Student: The target is the CheB-type methylesterase domain of protein-glutamate methylesterase/protein-glutamine glutaminase 1 from Albidiferax ferrireducens: RVSTEKLICIGASTGGTEAIKEILTRLPADSPGIVITQHMPPGFTTSFAARLNSLCQIAVQEAVNGERILPGHAYIAPGGKQFRVSRSGANYVALVEDGELVNRHKPSVEVLFKSVASVVGRNAYGVMLTGMGNDGAKAMREMKDAGSYNFVQDEASCIVFGMPREAILHGAADEVLPLTAIAPALIAKLSSA

The starting minibinder is: SEEELRRYKELYEKGRKILEEAGKAKTKEEKEAGIKRLLELAREFKELDEDDVKNLLAEIYNDMGIDDPDYEELIEIFEELADEHFAKWNQ

This is the structural model for those sequences.
Amino acid sequence: RVSTEKLICIGASTGGTEAIKEILTRLPADSPGIVITQHMPPGFTTSFAARLNSLCQIAVQEAVNGERILPGHAYIAPGGKQFRVSRSGANYVALVEDGELVNRHKPSVEVLFKSVASVVGRNAYGVMLTGMGNDGAKAMREMKDAGSYNFVQDEASCIVFGMPREAILHGAADEVLPLTAIAPALIAKLSSA
Amino acid sequence: SEEELRRYKELYEKGRKILEEAGKAKTKEEKEAGIKRLLELAREFKELDEDDVKNLLAEIYNDMGIDDPDYEELIEIFEELADEHFAKWNQ
């Protein structure tokens, strides 16, 4: 069974909290559901989500295992857990659980993006933002191969051009944009779909 | 701007060194001194509020891979000191 519901997924590390804020504060209340992994330790993600919730038109929360991923809502992977998208019928559902480090991270962008490639496929819109390392780049290519449309932050606007550079090298990017252009481009792409 | 980005990278690098030293400190007083230096460093960027500094701390700790026990103590110290520091900052 194939869902027609669209989903945005975002991965970030060093410099990512400001980059995510830039994007989310520009999104309208009727945006698709959004799932986010920011490399962040336990104890920080609750306040990060709460701060974004106060600044955005969309609702922003820390992801809770088993909750439906709703349009107009963003879900941030809890520090110390792995976060995946799964399906229950036609609904996307958050899967949040303990697990192994992946690419030396928990939460890992690779874990989230791989689940999006498998579960969401062509209905996914991917975003790779500033960060050190290569976490998520391979899975972002898997998303593109499954039909997703992917944006990657450009070098000039990154704090660290690591994860975006790796995504580009893996051929995962459909568009490479400065940070301030990503939200407008995302909105435009969603409108034409 | 390019200048704002360069300054942010400097803040990150200096903050990383401070936190690395504080994490290795043997006493709570030495750890507290490290957090106070971090808060004073953040003062150079008046546009950064307490939440912005907390996010920066989180990003640095994640990048350093510091163990949970050391991390938890430094977070507790940050939370104890930050409200007072930012209240004085706005006076």

Tutor: All structures and binding effects here are computed, not measured.

Student: What do K54F, N55L and Y71D do?

Tutor: Predicted affinity falls, so the start remains the reference. Binder Phe54 and Leu55 still meet target Phe44 and Thr17, but Asp71 loses the tyrosine's contacts with target Pro41, Pro42 and Phe44, and the binder shifts. The missing ring may contribute.

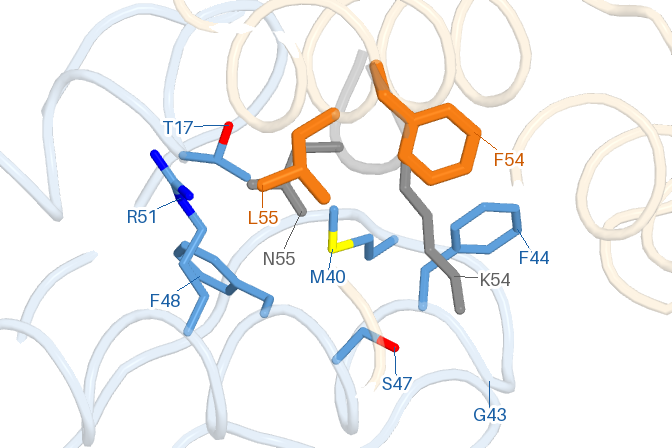
N55L and K54F near target Thr17 and Phe44, with old side chains gray, new ones orange and target residues blue. Here and below, any dashes link polar atoms that lie close in one sampled model; the description keeps to bonds found in a majority of the models.

Student: And L5V, A58F and D63M?

Tutor: Predicted affinity holds level, and the reference stays. Binder Val5 moves from target Ile159 to Ser157, and Phe58 from target Met40 to Pro41. Met63 trades a hydrogen bond to target Thr14 for contact with His105.

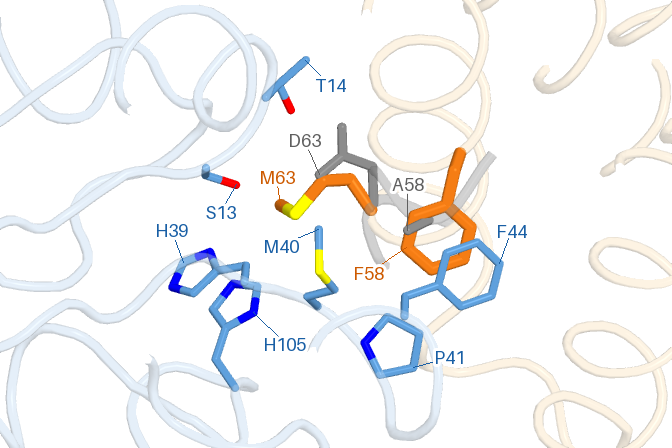
D63M and A58F near target Thr14, Phe44 and His105.

Student: What about D63E, Y71S and E79M?

Tutor: The modelled interaction gets stronger, making this the reference. The longer Glu63 keeps the bond to target Thr14 and reaches Met132, while Met79 settles against target Gly43 and Phe44. Together they may outweigh the ring contacts lost with Ser71.

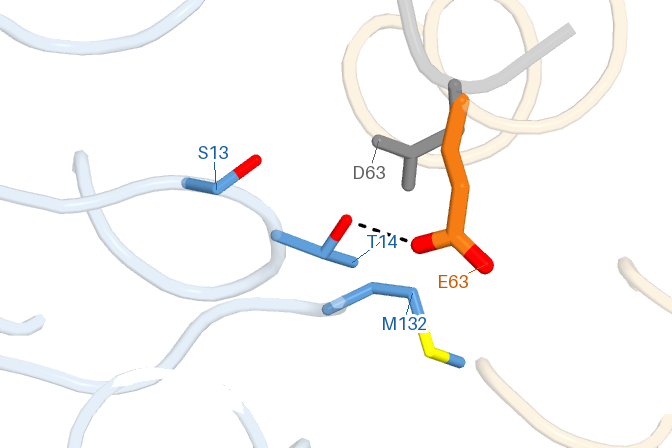
D63E beside target Thr14 and Met132.

Student: How do K9R, D51E and D67E compare?

Tutor: Predicted binding is similar, so none is kept. Arg9 bonds to the target backbone at Glu155 and Cys158 instead of Ala156. Binder Glu51 loses the salt bridge to target Arg51, while Glu67 preserves the one to target Arg104.

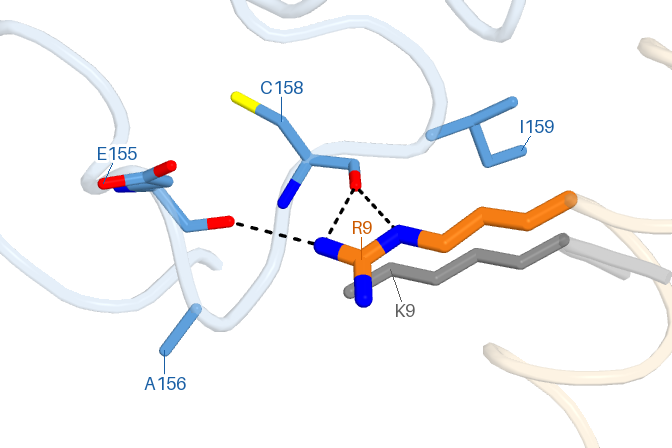
K9R beside target Glu155, Ala156 and Cys158.

Student: N55L with N62Y?

Tutor: The model finds little difference, and the reference stands. Leu55 still touches target Thr17. Tyr62 adds target His39, but binder Glu59 loses a backbone hydrogen bond to Thr17, perhaps offsetting that.

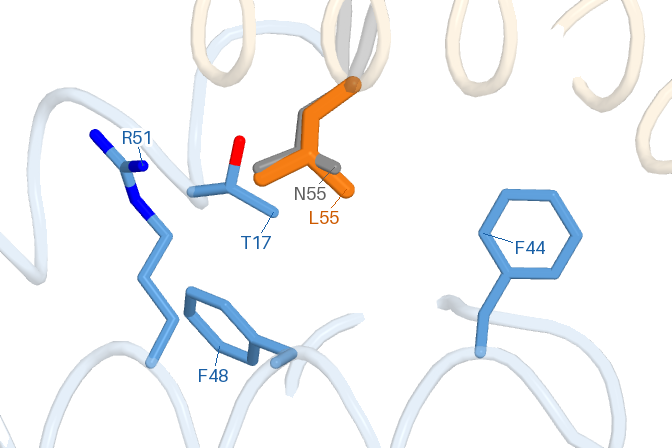
N55L near target Thr17 and Phe48.

Student: What follows from Y8V, D52T and I66V?

Tutor: Predicted affinity hardly moves, so they are dropped. Val8 retains target Ile159, while Val66 loses target His105. Thr52 exchanges salt bridges with target Lys21 and Arg51 for a hydrogen bond to Glu18.

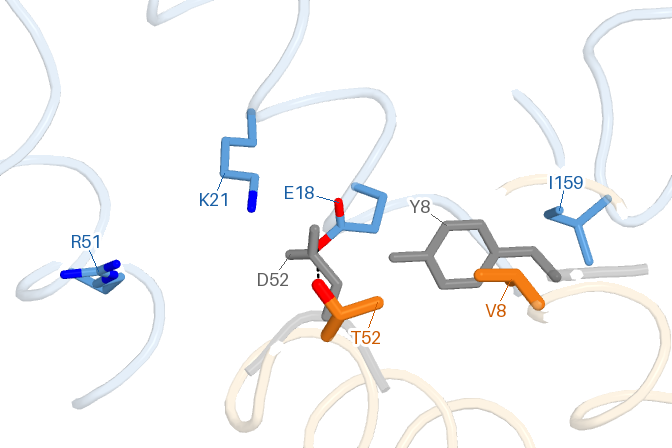
D52T and Y8V near target Glu18, Lys21 and Ile159.

Student: And Y8K, K9R and M79K?

Tutor: Predicted affinity rises slightly, giving a new reference. Lys8 forms a salt bridge with target Glu18, and Arg9 bonds to the target backbone at Glu155 and Cys158 as well as Ala156. Either could help. Lys79 stays against target Phe44.

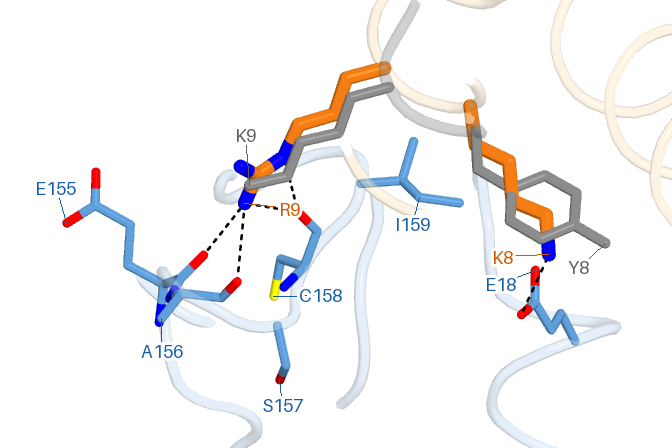
K9R and Y8K near target Glu18, Glu155 and Cys158.

Student: What happens with S71Y and I75V?

Tutor: The pair is predicted to stabilize the complex and joins the reference. Tyr71 only grazes target Pro41 and Pro42, and Val75 meets Pro41 as isoleucine does. Binder Asn55 gains target Met40, but these small changes don't clearly explain the result.

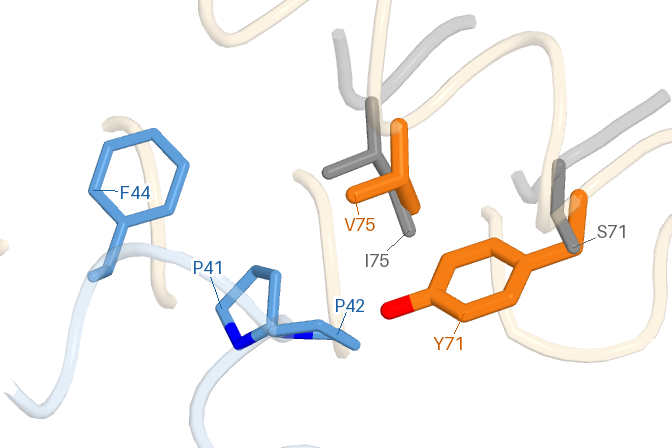
I75V and S71Y beside target Pro41 and Pro42.

Student: How about I66Y, F78Y and K79Y?

Tutor: The modelled interaction gets weaker, so the reference holds. Tyr66 adds backbone hydrogen bonds at target Arg104, His105 and Lys106, as Tyr79 does at target Phe44. Yet Tyr78 leaves Phe44 and binder Asp51 loses its salt bridge, which may cost more.

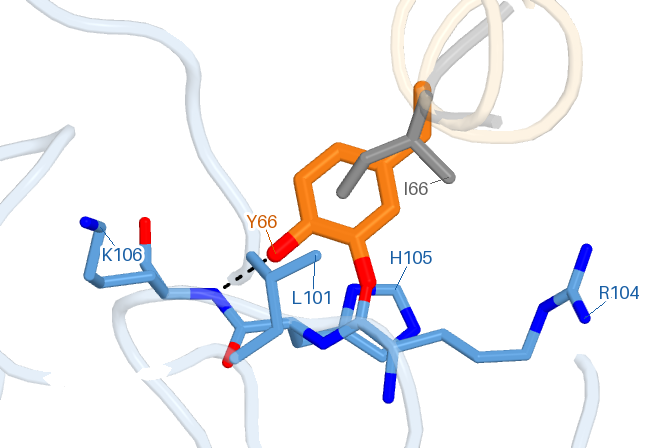
I66Y among target Leu101, Arg104, His105 and Lys106.

Student: E63F with D67H?

Tutor: Predicted binding is about equal, and neither is kept. Phe63 swaps the bond to target Thr14 for contact with His105. His67 replaces the salt bridge to target Arg104 with hydrogen bonds, apparently a fair exchange.

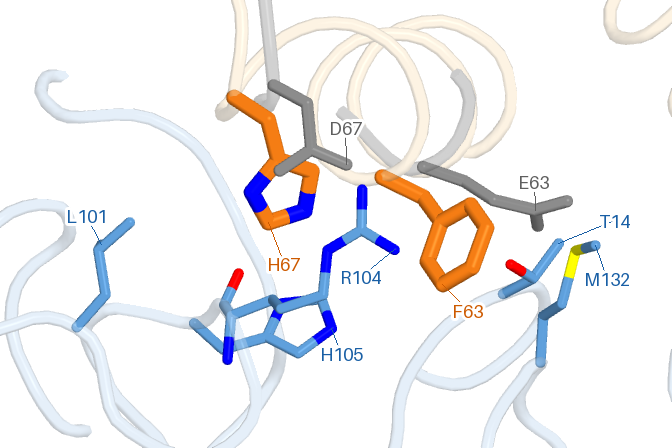
E63F and D67H near target Thr14, Arg104 and His105.

Student: What do N62V and E63T give?

Tutor: Much the same predicted affinity, and the same reference. Val62 adds target His39 to Met40 and Pro41. The shorter Thr63 merely brushes target Thr14 and Met132, suggesting that the glutamate's hydrogen bond is dispensable.

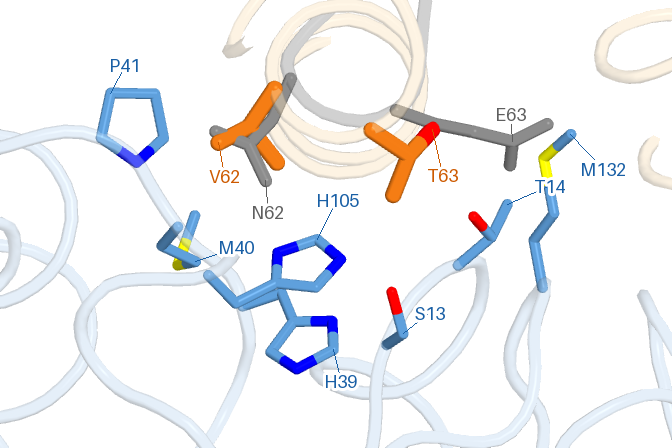
N62V and E63T near target Thr14, His39 and Met40.

Student: And A58D, D67N and K79T?

Tutor: By the model, this design is far less likely to bind, and it is discarded. Asp58 puts a charge where alanine meets target Phe44, plausibly a costly place to shed water. Asn67 reduces the salt bridge with target Arg104 to a hydrogen bond, and Thr79 nearly loses Phe44, so the blame may be shared.

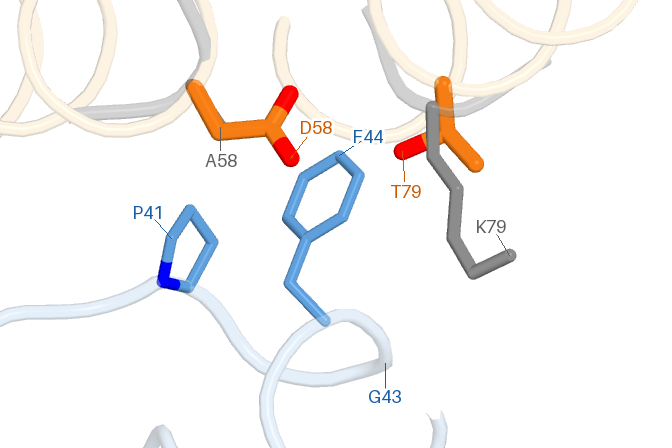
A58D and K79T near target Gly43 and Phe44.

Student: What about D51Q and D52K?

Tutor: They are predicted to destabilize the complex and are left out. Binder Gln51 loses the salt bridge to target Arg51, and Lys52 turns attraction to target Lys21 into likely repulsion. Binder Lys8 also parts from target Glu18.

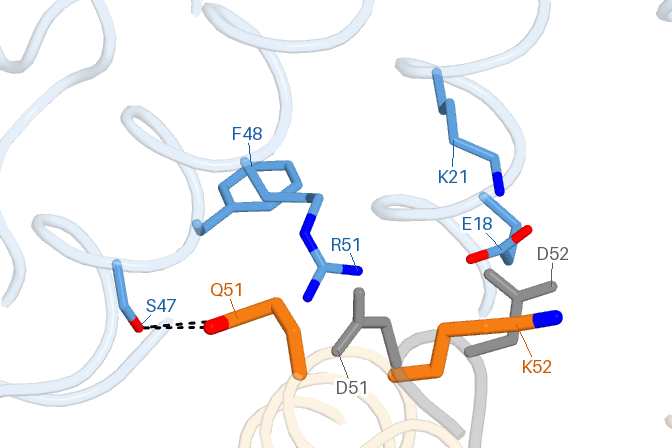
D51Q and D52K near target Glu18, Lys21 and Arg51.

Student: How do N55I, V75F and K79N fare?

Tutor: Predicted affinity falls, leaving the reference in place. Phe75 gains target Phe44, but Ile55 loses target Met40 and Asn79 loses target Gly43. Salt bridges from binder Asp51 and Asp52 also disappear, so no single cause stands out.

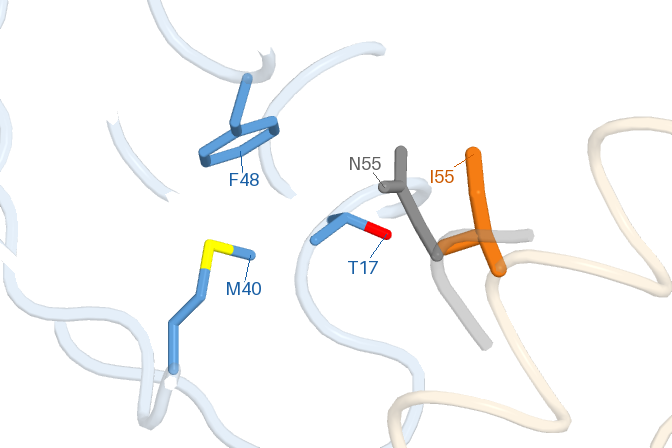
N55I near target Thr17 and Met40.

Student: D52A with D67E?

Tutor: The modelled interaction gets slightly stronger, and this becomes the reference. Ala52 gives up the salt bridge to target Lys21 but rests against Glu18, possibly relieving repulsion between acids. Glu67 keeps the bridge to target Arg104 and adds packing there.

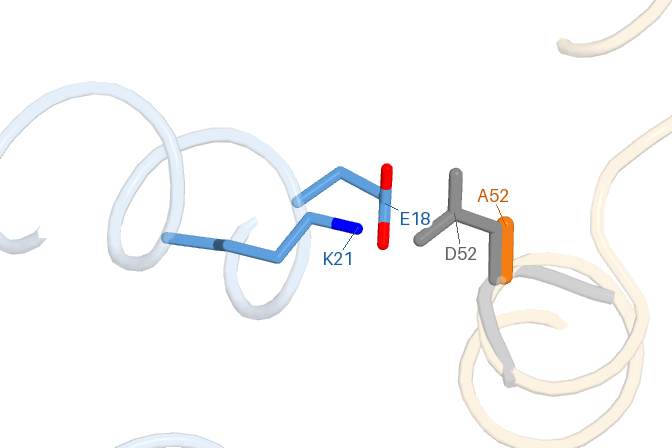
D52A beside target Glu18 and Lys21.

Student: What do R9D and I66D do?

Tutor: Predicted affinity falls sharply, so neither is carried forward. Asp9 loses arginine's backbone bonds to target Glu155, Ala156 and Cys158, as expected of a carboxylate that cannot donate hydrogen bonds. Asp66 loses the packing against target Leu101 and His105. Both may matter.

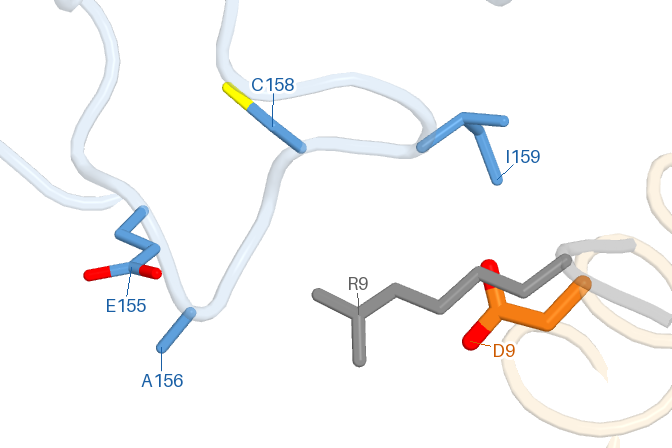
R9D near target Glu155, Ala156 and Cys158.

Student: And K36R with M64K?

Tutor: Predicted binding is essentially unchanged, and the reference stays. Neither binder position makes lasting target contact before or after substitution, which probably explains it.

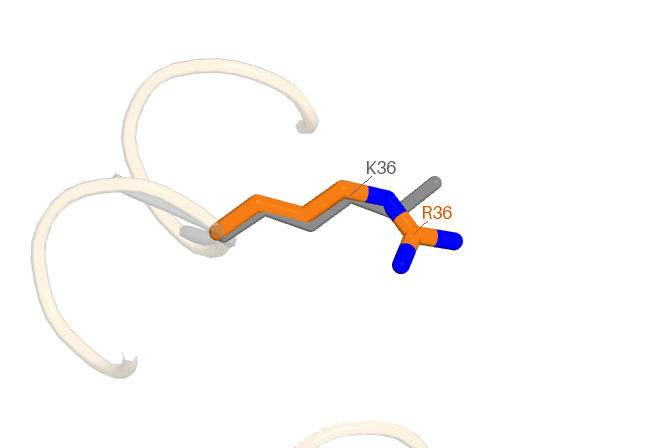
K36R, with no target residue close enough to draw.

Student: Which design is best overall?

Tutor: The one carrying Y8K, K9R, D52A, D63E, D67E, I75V and E79K. It has a confidently modelled interface and far higher predicted affinity than the start: SEEELRRKRELYEKGRKILEEAGKAKTKEEKEAGIKRLLELAREFKELDEDAVKNLLAEIYNEMGIEDPDYEELVEIFKELADEHFAKWNQ

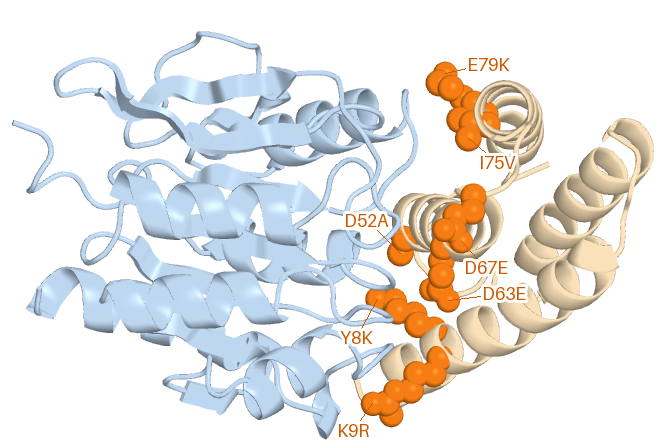
The final complex, with the target pale blue, the binder pale orange and substituted side chains as orange spheres.

Student: What does this target want from a binder?

Tutor: The predictions favor nonpolar contact around target Met40, Pro41 and Phe44, supplied by binder Ala58, Val75, Phe78 and the long chain of Lys79, with Tyr71 at target Pro42. Binder Glu59 hydrogen-bonds to target Gly15 and Thr17, though no substitution tests it.

Around these, they favor a hydrogen-bond donor such as Arg9 for the target backbone near Ala156, hydrophobic Ile66 by target Leu101, and small, neutral Ala52 by target Glu18. They also favor complementary charges: binder Lys8, Asp51 and Glu67 opposite target Glu18, Arg51 and Arg104, respectively. Binder positions 62 and 63 tolerate varied side chains.

They disfavor designs with aspartate at binder positions 9, 58, 66 or 71, or lysine at 52. Because every design changes several residues, each single-position preference remains an inference.